The target was restriction endonuclease subunit S from Enterobacteriaceae.

Target sequence: MSCRYLKIEDFCSTGSGGTPSRAKPEYYEGGDIPWIKSGDLKDSKIYEANEYITAAGLENSSAKIVEKDSILIAMYGATVGRLAILGINAATNQAICNIRPEKTIAD

Starting antibody Fv, with heavy (H:) and light (L:) chains each numbered sequentially: VH: QVQLVQSGAEVKKPGASVKVSCKASGYTSPTDNTEWVRQAPRQGLEWMGEINPLLGTARLNQKFKDRVTMTRDTSTSTVYMELSSLRSEDTAVYYCARDNSGKYEMYWGQGTLVTVSS VL: DIVMTQTPLSLSVTPGQPASISCRSSQSLELLLGVNYLYWYLHKPGQPPQLLIYEASNRASGVPDRFSGSGSGTDFTLKISRVEAEDVGVYYCMQSLRYPATFGGGTKVEIK

The predicted pose of the binder on its target:
Amino acid sequence: MSCRYLKIEDFCSTGSGGTPSRAKPEYYEGGDIPWIKSGDLKDSKIYEANEYITAAGLENSSAKIVEKDSILIAMYGATVGRLAILGINAATNQAICNIRPEKTIAD
Amino acid sequence: QVQLVQSGAEVKKPGASVKVSCKASGYTSPTDNTEWVRQAPRQGLEWMGEINPLLGTARLNQKFKDRVTMTRDTSTSTVYMELSSLRSEDTAVYYCARDNSGKYEMYWGQGTLVTVSS
Amino acid sequence: DIVMTQTPLSLSVTPGQPASISCRSSQSLELLLGVNYLYWYLHKPGQPPQLLIYEASNRASGVPDRFSGSGSGTDFTLKISRVEAEDVGVYYCMQSLRYPATFGGGTKVEIK
């Protein structure tokens, strides 16, 4: 499959992630929802997160759950273009876009 | 140590519904999907669907169309699978499993025999 | 749906001898980064299924090293280097790249 190029924008939901307010410790302390940031993308499959958020953090931010086996792509900054495959269900920050499992198998 | 305990065996008539529960004891990661697999007598394994614990939504095998529903109750760490409009070919052992992908493990319930007979 | 074809349908093996089970998928199971969404399960009589191999070649936690998986794309193999009595049961390959997840028809392994 070497002859087709698709624009990332055509398959990614920009702005779908978010960062819960850092001023609210109840959004982070004791959390067990994995939260993936663009710096966590290492061109590999992710099975655990470096940071976790609470249900309150998820509910009170633009963070949204991305399903296991989605492809993650860093969209901004020094990590732009880095990839990962989620090995777990997780939330993502605003610098990551995702391709859902159905779109992943389209090709 | 995680254990999954399923509800007991059931005998049903054609056209009825069955709701099988799957309760986790011990810690399970909120990232672990619950899978449902069945095996009819003298048949192989068949995937029925999975439920996402964070979203509470399910992805279902289209073979079952609108006959299967999966739900969860986070307060009791319990997942449910309901199969409606039962037919004799739905007689099977139904298994739940938690996919602990972060630890490369899978935990299984003991199985629930559902018998559909007239 | 992705069709999974296992061969042979059954094996009768002398204890201590190797066994090899083939699984072929109707579509490639390889995703980006070389990840193959192919899994091997063992279903022993009277027990729930158990995961042996995830992502084609990785042993699940607690699985003895006599079990190994290999292959990519559409062709996969499970090998048991020395079959033991506790290895009796039905082996299934399964793909989870596309919904619905689908199993192979199974390979029954028994001792001669």

All structures and binding outcomes were computed predictions, and none was measured.

## Step 1

L:Glu55→Tyr appeared highly detrimental to predicted binding. This CDR-L2 glutamate had formed a salt bridge with target Lys45 and a hydrogen bond to target Tyr47, whereas the variant could not be placed reliably. Losing the charge, adding a ring, or both probably caused the drop.

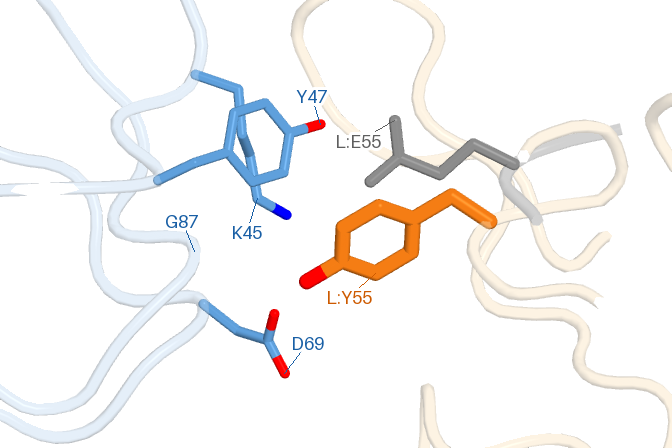
L:Glu55→Tyr, with the old side chain gray, the new one orange, and target Lys45, Tyr47 and Asp69 blue. Throughout, dashed lines are the polar contacts of just the one model drawn; the text follows the consensus of the predictions, so the two can differ.

## Step 2

With H:Asn52→Glu installed, the Fv was predicted to be an inferior binder. The CDR-H2 asparagine had hydrogen-bonded to target Asn89, which glutamate only grazed, and contacts with target Pro34, Lys45 and Ile85 were lost elsewhere. A negative charge may have been unwelcome near target Glu67.

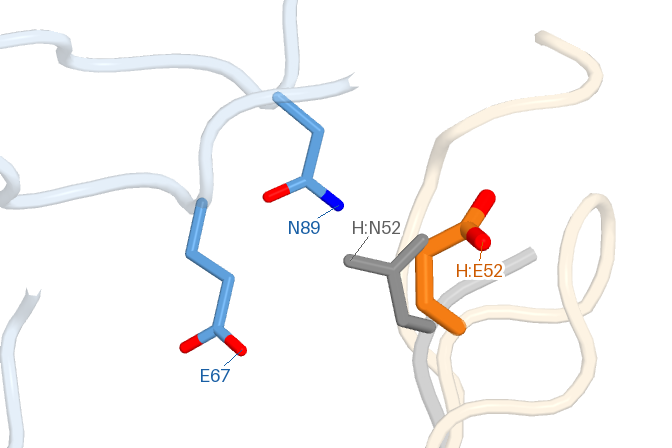
H:Asn52→Glu beside target Glu67 and Asn89.

## Step 3

The modelled affinity of the L:Leu32→Met variant, set against the parent sequence (the best design so far), came out even. In CDR-L1, methionine kept leucine's packing on target Ile71 and also reached Ile85. Either aliphatic side chain seemed to suit this hydrophobic patch. As with every tie, the parent sequence was retained.

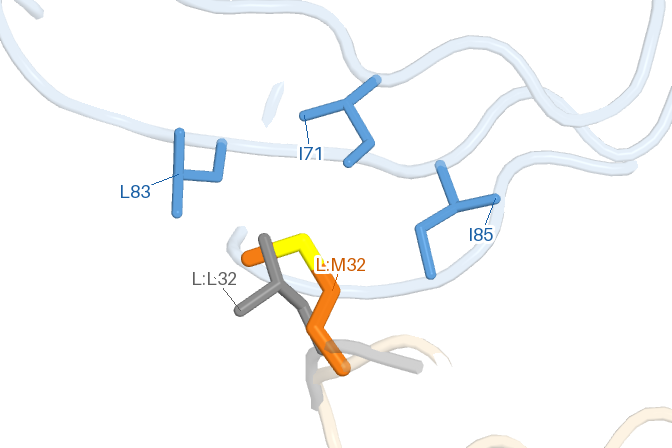
L:Leu32→Met with target Ile71, Leu83 and Ile85.

## Step 4

Predicted binding after L:Glu55→Trp was much weaker. No dependable bound arrangement emerged. Like tyrosine, tryptophan put a bulky, uncharged ring where a carboxylate had engaged target Lys45 and Tyr47, suggesting that this site favored a compact acid.

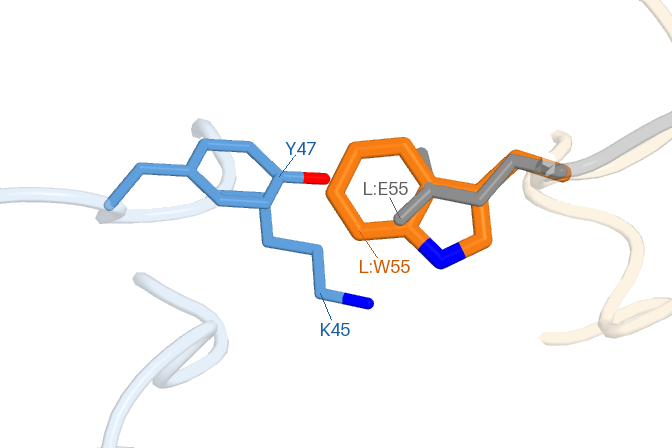
L:Glu55→Trp laid onto the pose of the parent sequence, with target Lys45 and Tyr47.

## Step 5

H:Thr31→Val/H:Tyr104→Ile/L:Arg98→Lys appeared inconsequential for computed binding. H:Val31 in CDR-H1 preserved the packing on target Pro34 and the backbone hydrogen bond to Asn89, while H:Ile104 in CDR-H3 still lay against target Tyr47. L:Lys98 in CDR-L3 gave up a marginal contact with target Ile105. Hydrogen bonds from H:Asn52 and H:Ser101 disappeared without a net cost.

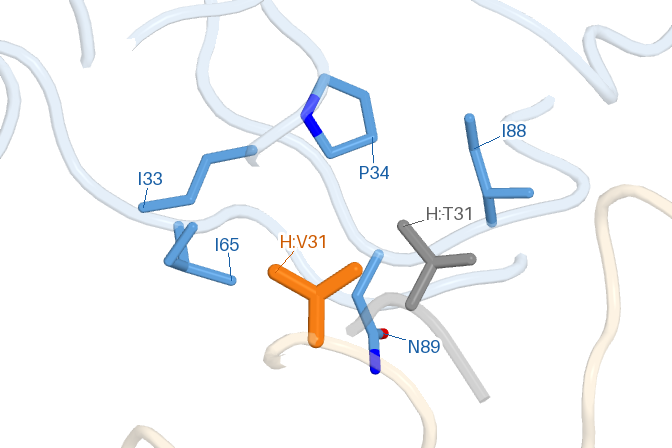
H:Thr31→Val with target Ile33, Pro34, Ile88 and Asn89.

## Step 6

With H:Pro53→Ser/H:Asp99→Tyr/L:Arg98→Leu installed, the Fv was modelled as a far inferior binder. H:Asp99 in CDR-H3 had paired with target Lys68, while H:Pro53 and L:Arg98 had only brushed the target. The variant's placement was uncertain, so contacts could not identify the cause. Crowding by tyrosine or a loosened CDR-H2 was plausible, but neither was tested alone.

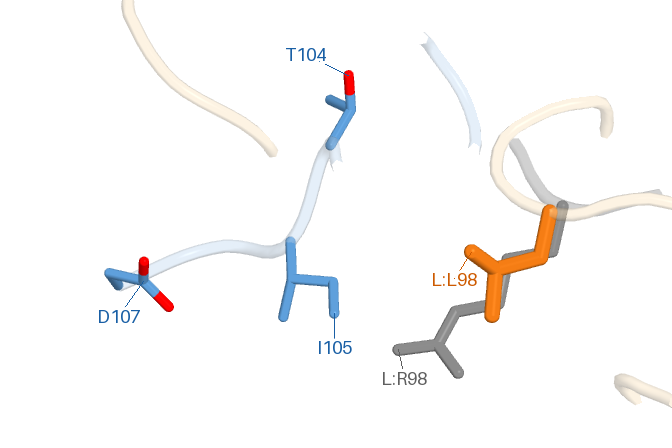
L:Arg98→Leu near target Thr104, Ile105 and Asp107.

## Step 7

The predicted affinity of the H:Asp99→Thr variant came out level with the parent sequence. Threonine made no lasting contact, and target Lys68 lost both the salt bridge and its hydrogen bond with H:Ser101. The bridge therefore looked dispensable, and its loss alone was unlikely to explain step 6.

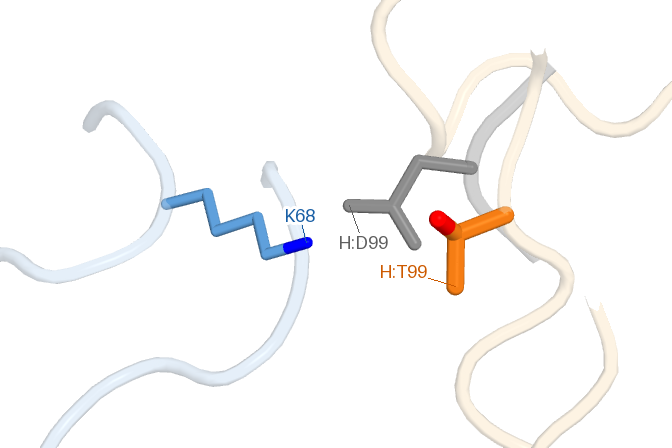
H:Asp99→Thr beside target Lys68.

## Step 8

Computed binding after H:Arg59→Tyr/L:Leu33→Tyr/L:Arg98→Glu was much weaker. H:Arg59 in CDR-H2 had formed salt bridges with target Glu67 and Glu102, and L:Leu33 in CDR-L1 had rested against target Asp43, Ser44 and Ile85. The variant gave no trustworthy complex. Removing the partner of those glutamates may have hurt, but the three effects could not be separated.

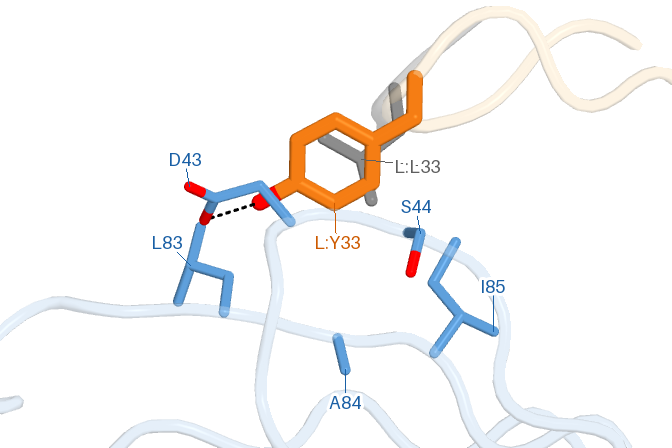
L:Leu33→Tyr with target Asp43, Ser44, Leu83, Ala84 and Ile85.

## Step 9

L:Leu33→Phe appeared beneficial to predicted binding and was carried forward. Phenylalanine kept leucine's contacts with target Asp43, Ser44 and Ile85 and added Leu83 and Ala84, probably covering the nonpolar surface more fully. Neighboring L:Leu32 also gained packing on target Ile85, although H:Arg59 lost its bridge to target Glu102.

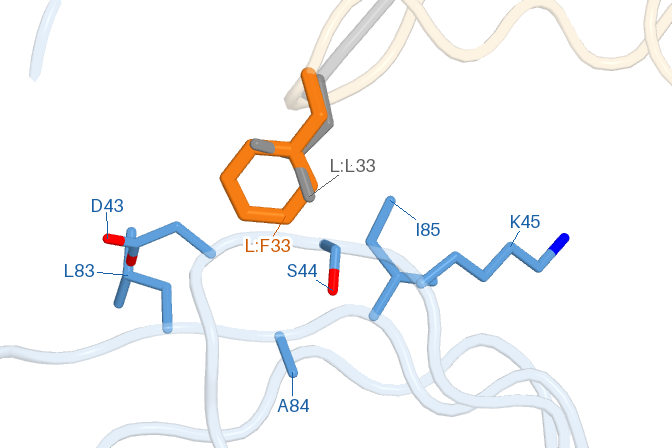
L:Leu33→Phe with target Asp43, Ser44, Leu83, Ala84 and Ile85.

## Step 10

With H:Ser101→Ile installed, the Fv was expected to bind about as well as the new parent sequence. This CDR-H3 position exchanged a hydrogen bond to target Lys68 for packing against target Tyr47. The polar loss and nonpolar gain may have cancelled.

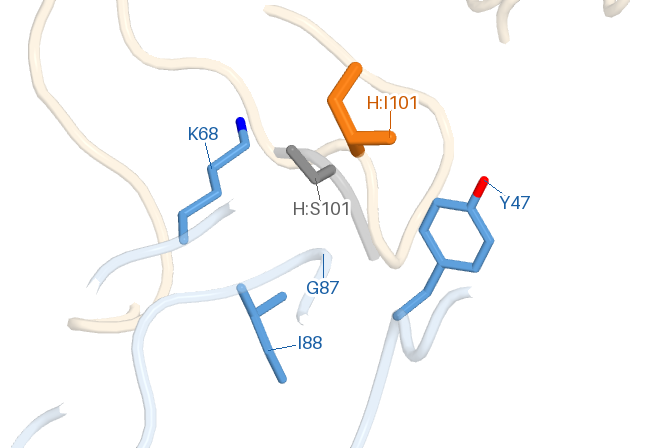
H:Ser101→Ile among target Tyr47, Lys68, Gly87 and Ile88.

## Step 11

The computed affinity of the H:Gly102→Ser/H:Tyr104→Leu/L:Tyr99→Leu variant, set against the parent sequence, came out even. H:Ser102 only skimmed the target, as glycine had. The leucines gave up the packing of H:Tyr104 on target Tyr47 and of L:Tyr99 on target Lys103. Either these CDR3 rings contributed little, or new light-chain packing on target Lys45 compensated.

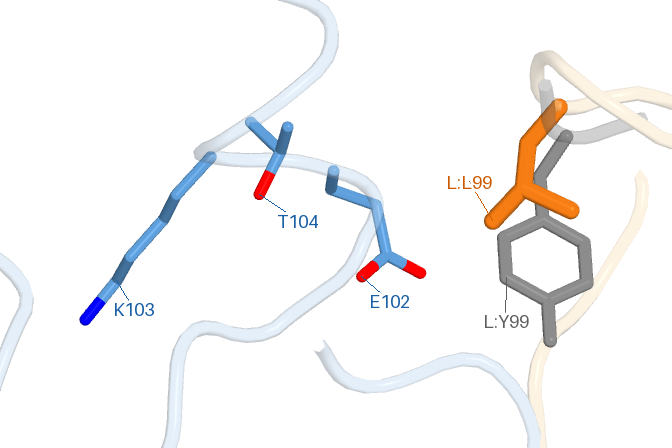
L:Tyr99→Leu near target Glu102, Lys103 and Thr104.

## Step 12

Modelled binding after H:Asn33→Thr/H:Leu54→Val/L:Leu32→Phe was weaker. H:Thr33 preserved the hydrogen bond to target Asn89, but the shorter H:Val54 in CDR-H2 kept only target Ile65, losing Ile33 and Asn89. L:Phe32 held target Ile71 but lost Ile85, and H:Thr31 lost its packing on target Pro34 and Ile88. Poorer hydrophobic coverage was a likely cause, though no single substitution could be blamed.

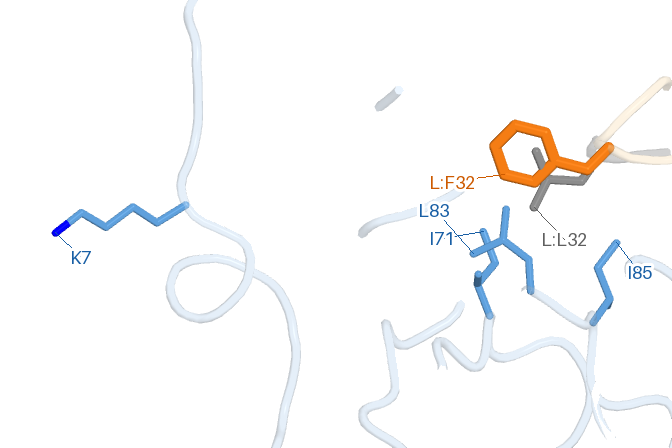
L:Leu32→Phe with target Ile71, Leu83 and Ile85.

## Step 13

H:Ser29→Arg appeared beneficial to computed binding and entered the parent sequence. The CDR-H1 serine had made no persistent contact, and arginine only grazed target Tyr47 and Ile88. Elsewhere, packing was gained on target Glu67 and Lys45, while contacts with Asp32 and Ile88 were lost. These shifts did not clearly explain the improvement.

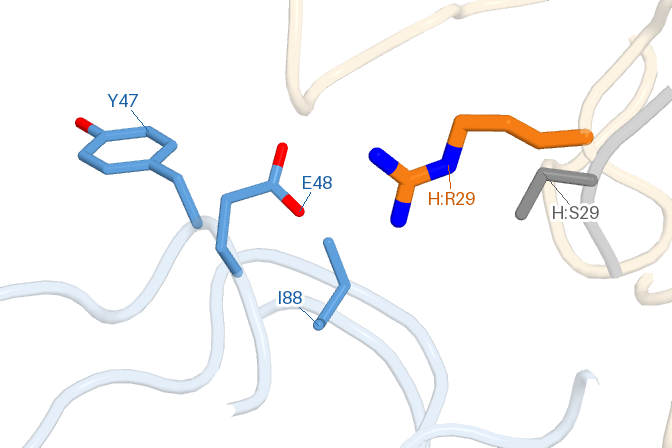
H:Ser29→Arg near target Tyr47, Glu48 and Ile88.

## Step 14

With L:Tyr37→Leu installed, the Fv was predicted to be an equivalent binder. Leucine at this CDR-L1 position still leaned on target Asp69 but lacked tyrosine's hydrogen bonds to Lys45 and Asp69. New packing of H:Arg29 on target Tyr52 and L:Leu31 on target Ile71 may have offset the loss.

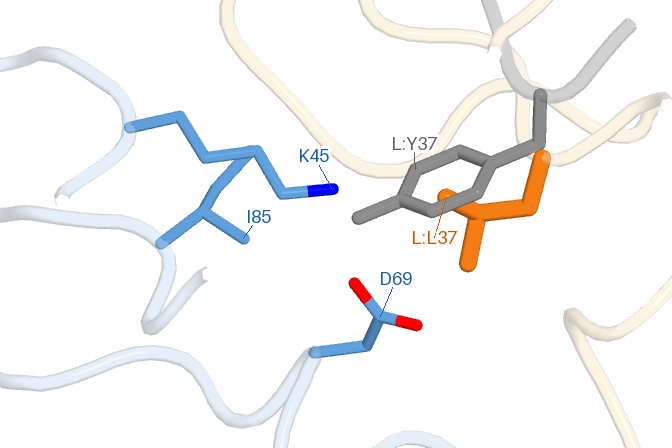
L:Tyr37→Leu with target Lys45, Asp69 and Ile85.

## Step 15

The modelled affinity of the L:Tyr99→Lys variant came out about even with the parent sequence. Tyrosine had by then been hydrogen-bonded to target Arg100, whereas lysine found no stable partner. Together with step 11, this suggested a tolerant CDR-L3 position.

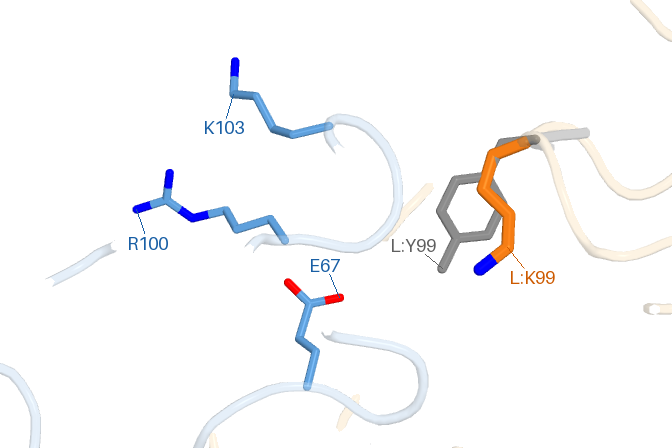
L:Tyr99→Lys near target Glu67, Arg100 and Lys103.

## Step 16

Predicted binding after H:Asn52→Met/H:Tyr104→Pro/L:Arg98→Gln was stronger, and all three substitutions were kept. H:Met52 replaced a hydrogen bond to target Asn89 with packing on Ile65 and Asn89, so the penalty in step 2 probably reflected more than a lost bond. H:Pro104 released target Tyr47, while L:Gln98 met target Lys103 where arginine had lacked a steady partner. H:Arg29 also engaged target Pro34 and Tyr52. The gain could be assigned only to the combination.

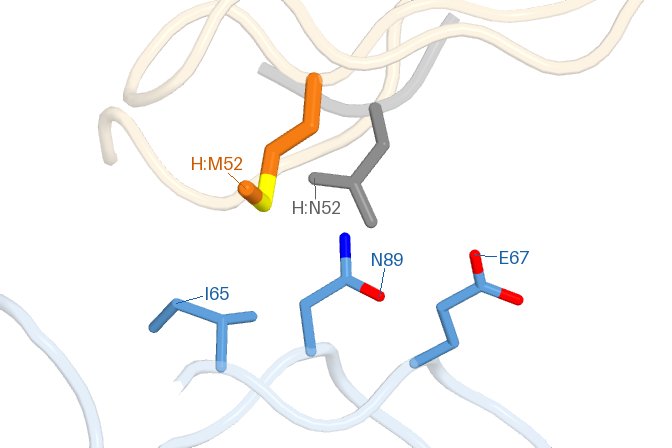
H:Asn52→Met with target Ile65, Glu67 and Asn89.

## Step 17

L:Pro100→His appeared inconsequential for predicted binding and was not kept. Neither residue at this CDR-L3 position made sustained contact with the target, which probably explained the tolerance.

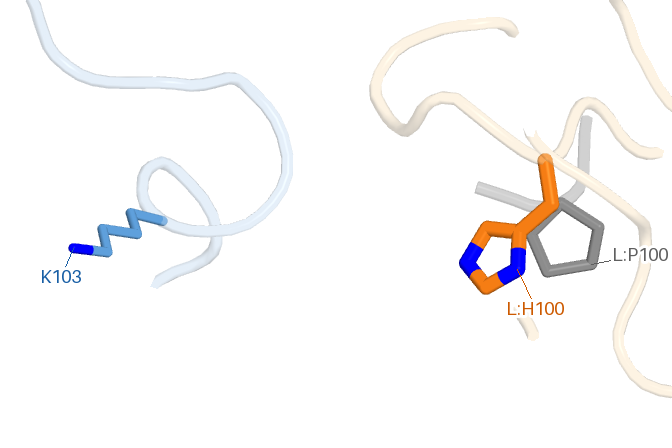
L:Pro100→His shown with target Lys103.

## Final design and interface preferences

The step 16 variant was the best overall, with predicted binding far stronger than that of the start. It carried H:Ser29→Arg/H:Asn52→Met/H:Tyr104→Pro/L:Leu33→Phe/L:Arg98→Gln.

Final sequence: VH: QVQLVQSGAEVKKPGASVKVSCKASGYTRPTDNTEWVRQAPRQGLEWMGEIMPLLGTARLNQKFKDRVTMTRDTSTSTVYMELSSLRSEDTAVYYCARDNSGKPEMYWGQGTLVTVSS VL: DIVMTQTPLSLSVTPGQPASISCRSSQSLELLFGVNYLYWYLHKPGQPPQLLIYEASNRASGVPDRFSGSGSGTDFTLKISRVEAEDVGVYYCMQSLQYPATFGGGTKVEIK

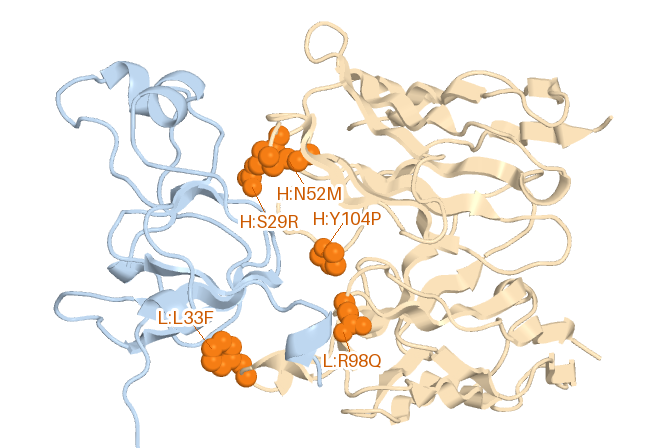
The final complex, with the target pale blue, the binder pale orange, and side chains differing from the start as orange spheres.

The predictions favored nonpolar coverage of two target patches. Around target Ile71, Leu83 and Ile85, this came from L:Leu31, L:Val35, leucine or methionine at L:32, and phenylalanine in preference to leucine at L:33. Around target Ile33, Pro34 and Ile65, it came from H:Thr31, H:Met52, H:Leu54 and H:Leu55. Arginine was favored over serine at H:29, although its firm contacts appeared only later.

Among polar contacts, the best supported was the acidic L:Glu55 facing target Lys45 and Tyr47. The final model also retained the basic H:Arg59 against target Glu67 and Glu102, and hydrogen bonds from H:Thr31 and H:Asn33 to target Asn89, though none of these three positions was varied alone. H:Asp99, H:Ser101, H:Tyr104, L:Tyr37 and L:Tyr99 each accepted at least one replacement, so a visible contact was not necessarily an important one.

The predictions argued against large aromatics at L:55 and glutamate at H:52. Tyrosine at H:59, H:99 or L:33, valine at H:54 and phenylalanine at L:32 occurred only in losing combinations, and so warranted caution without being individually ruled out.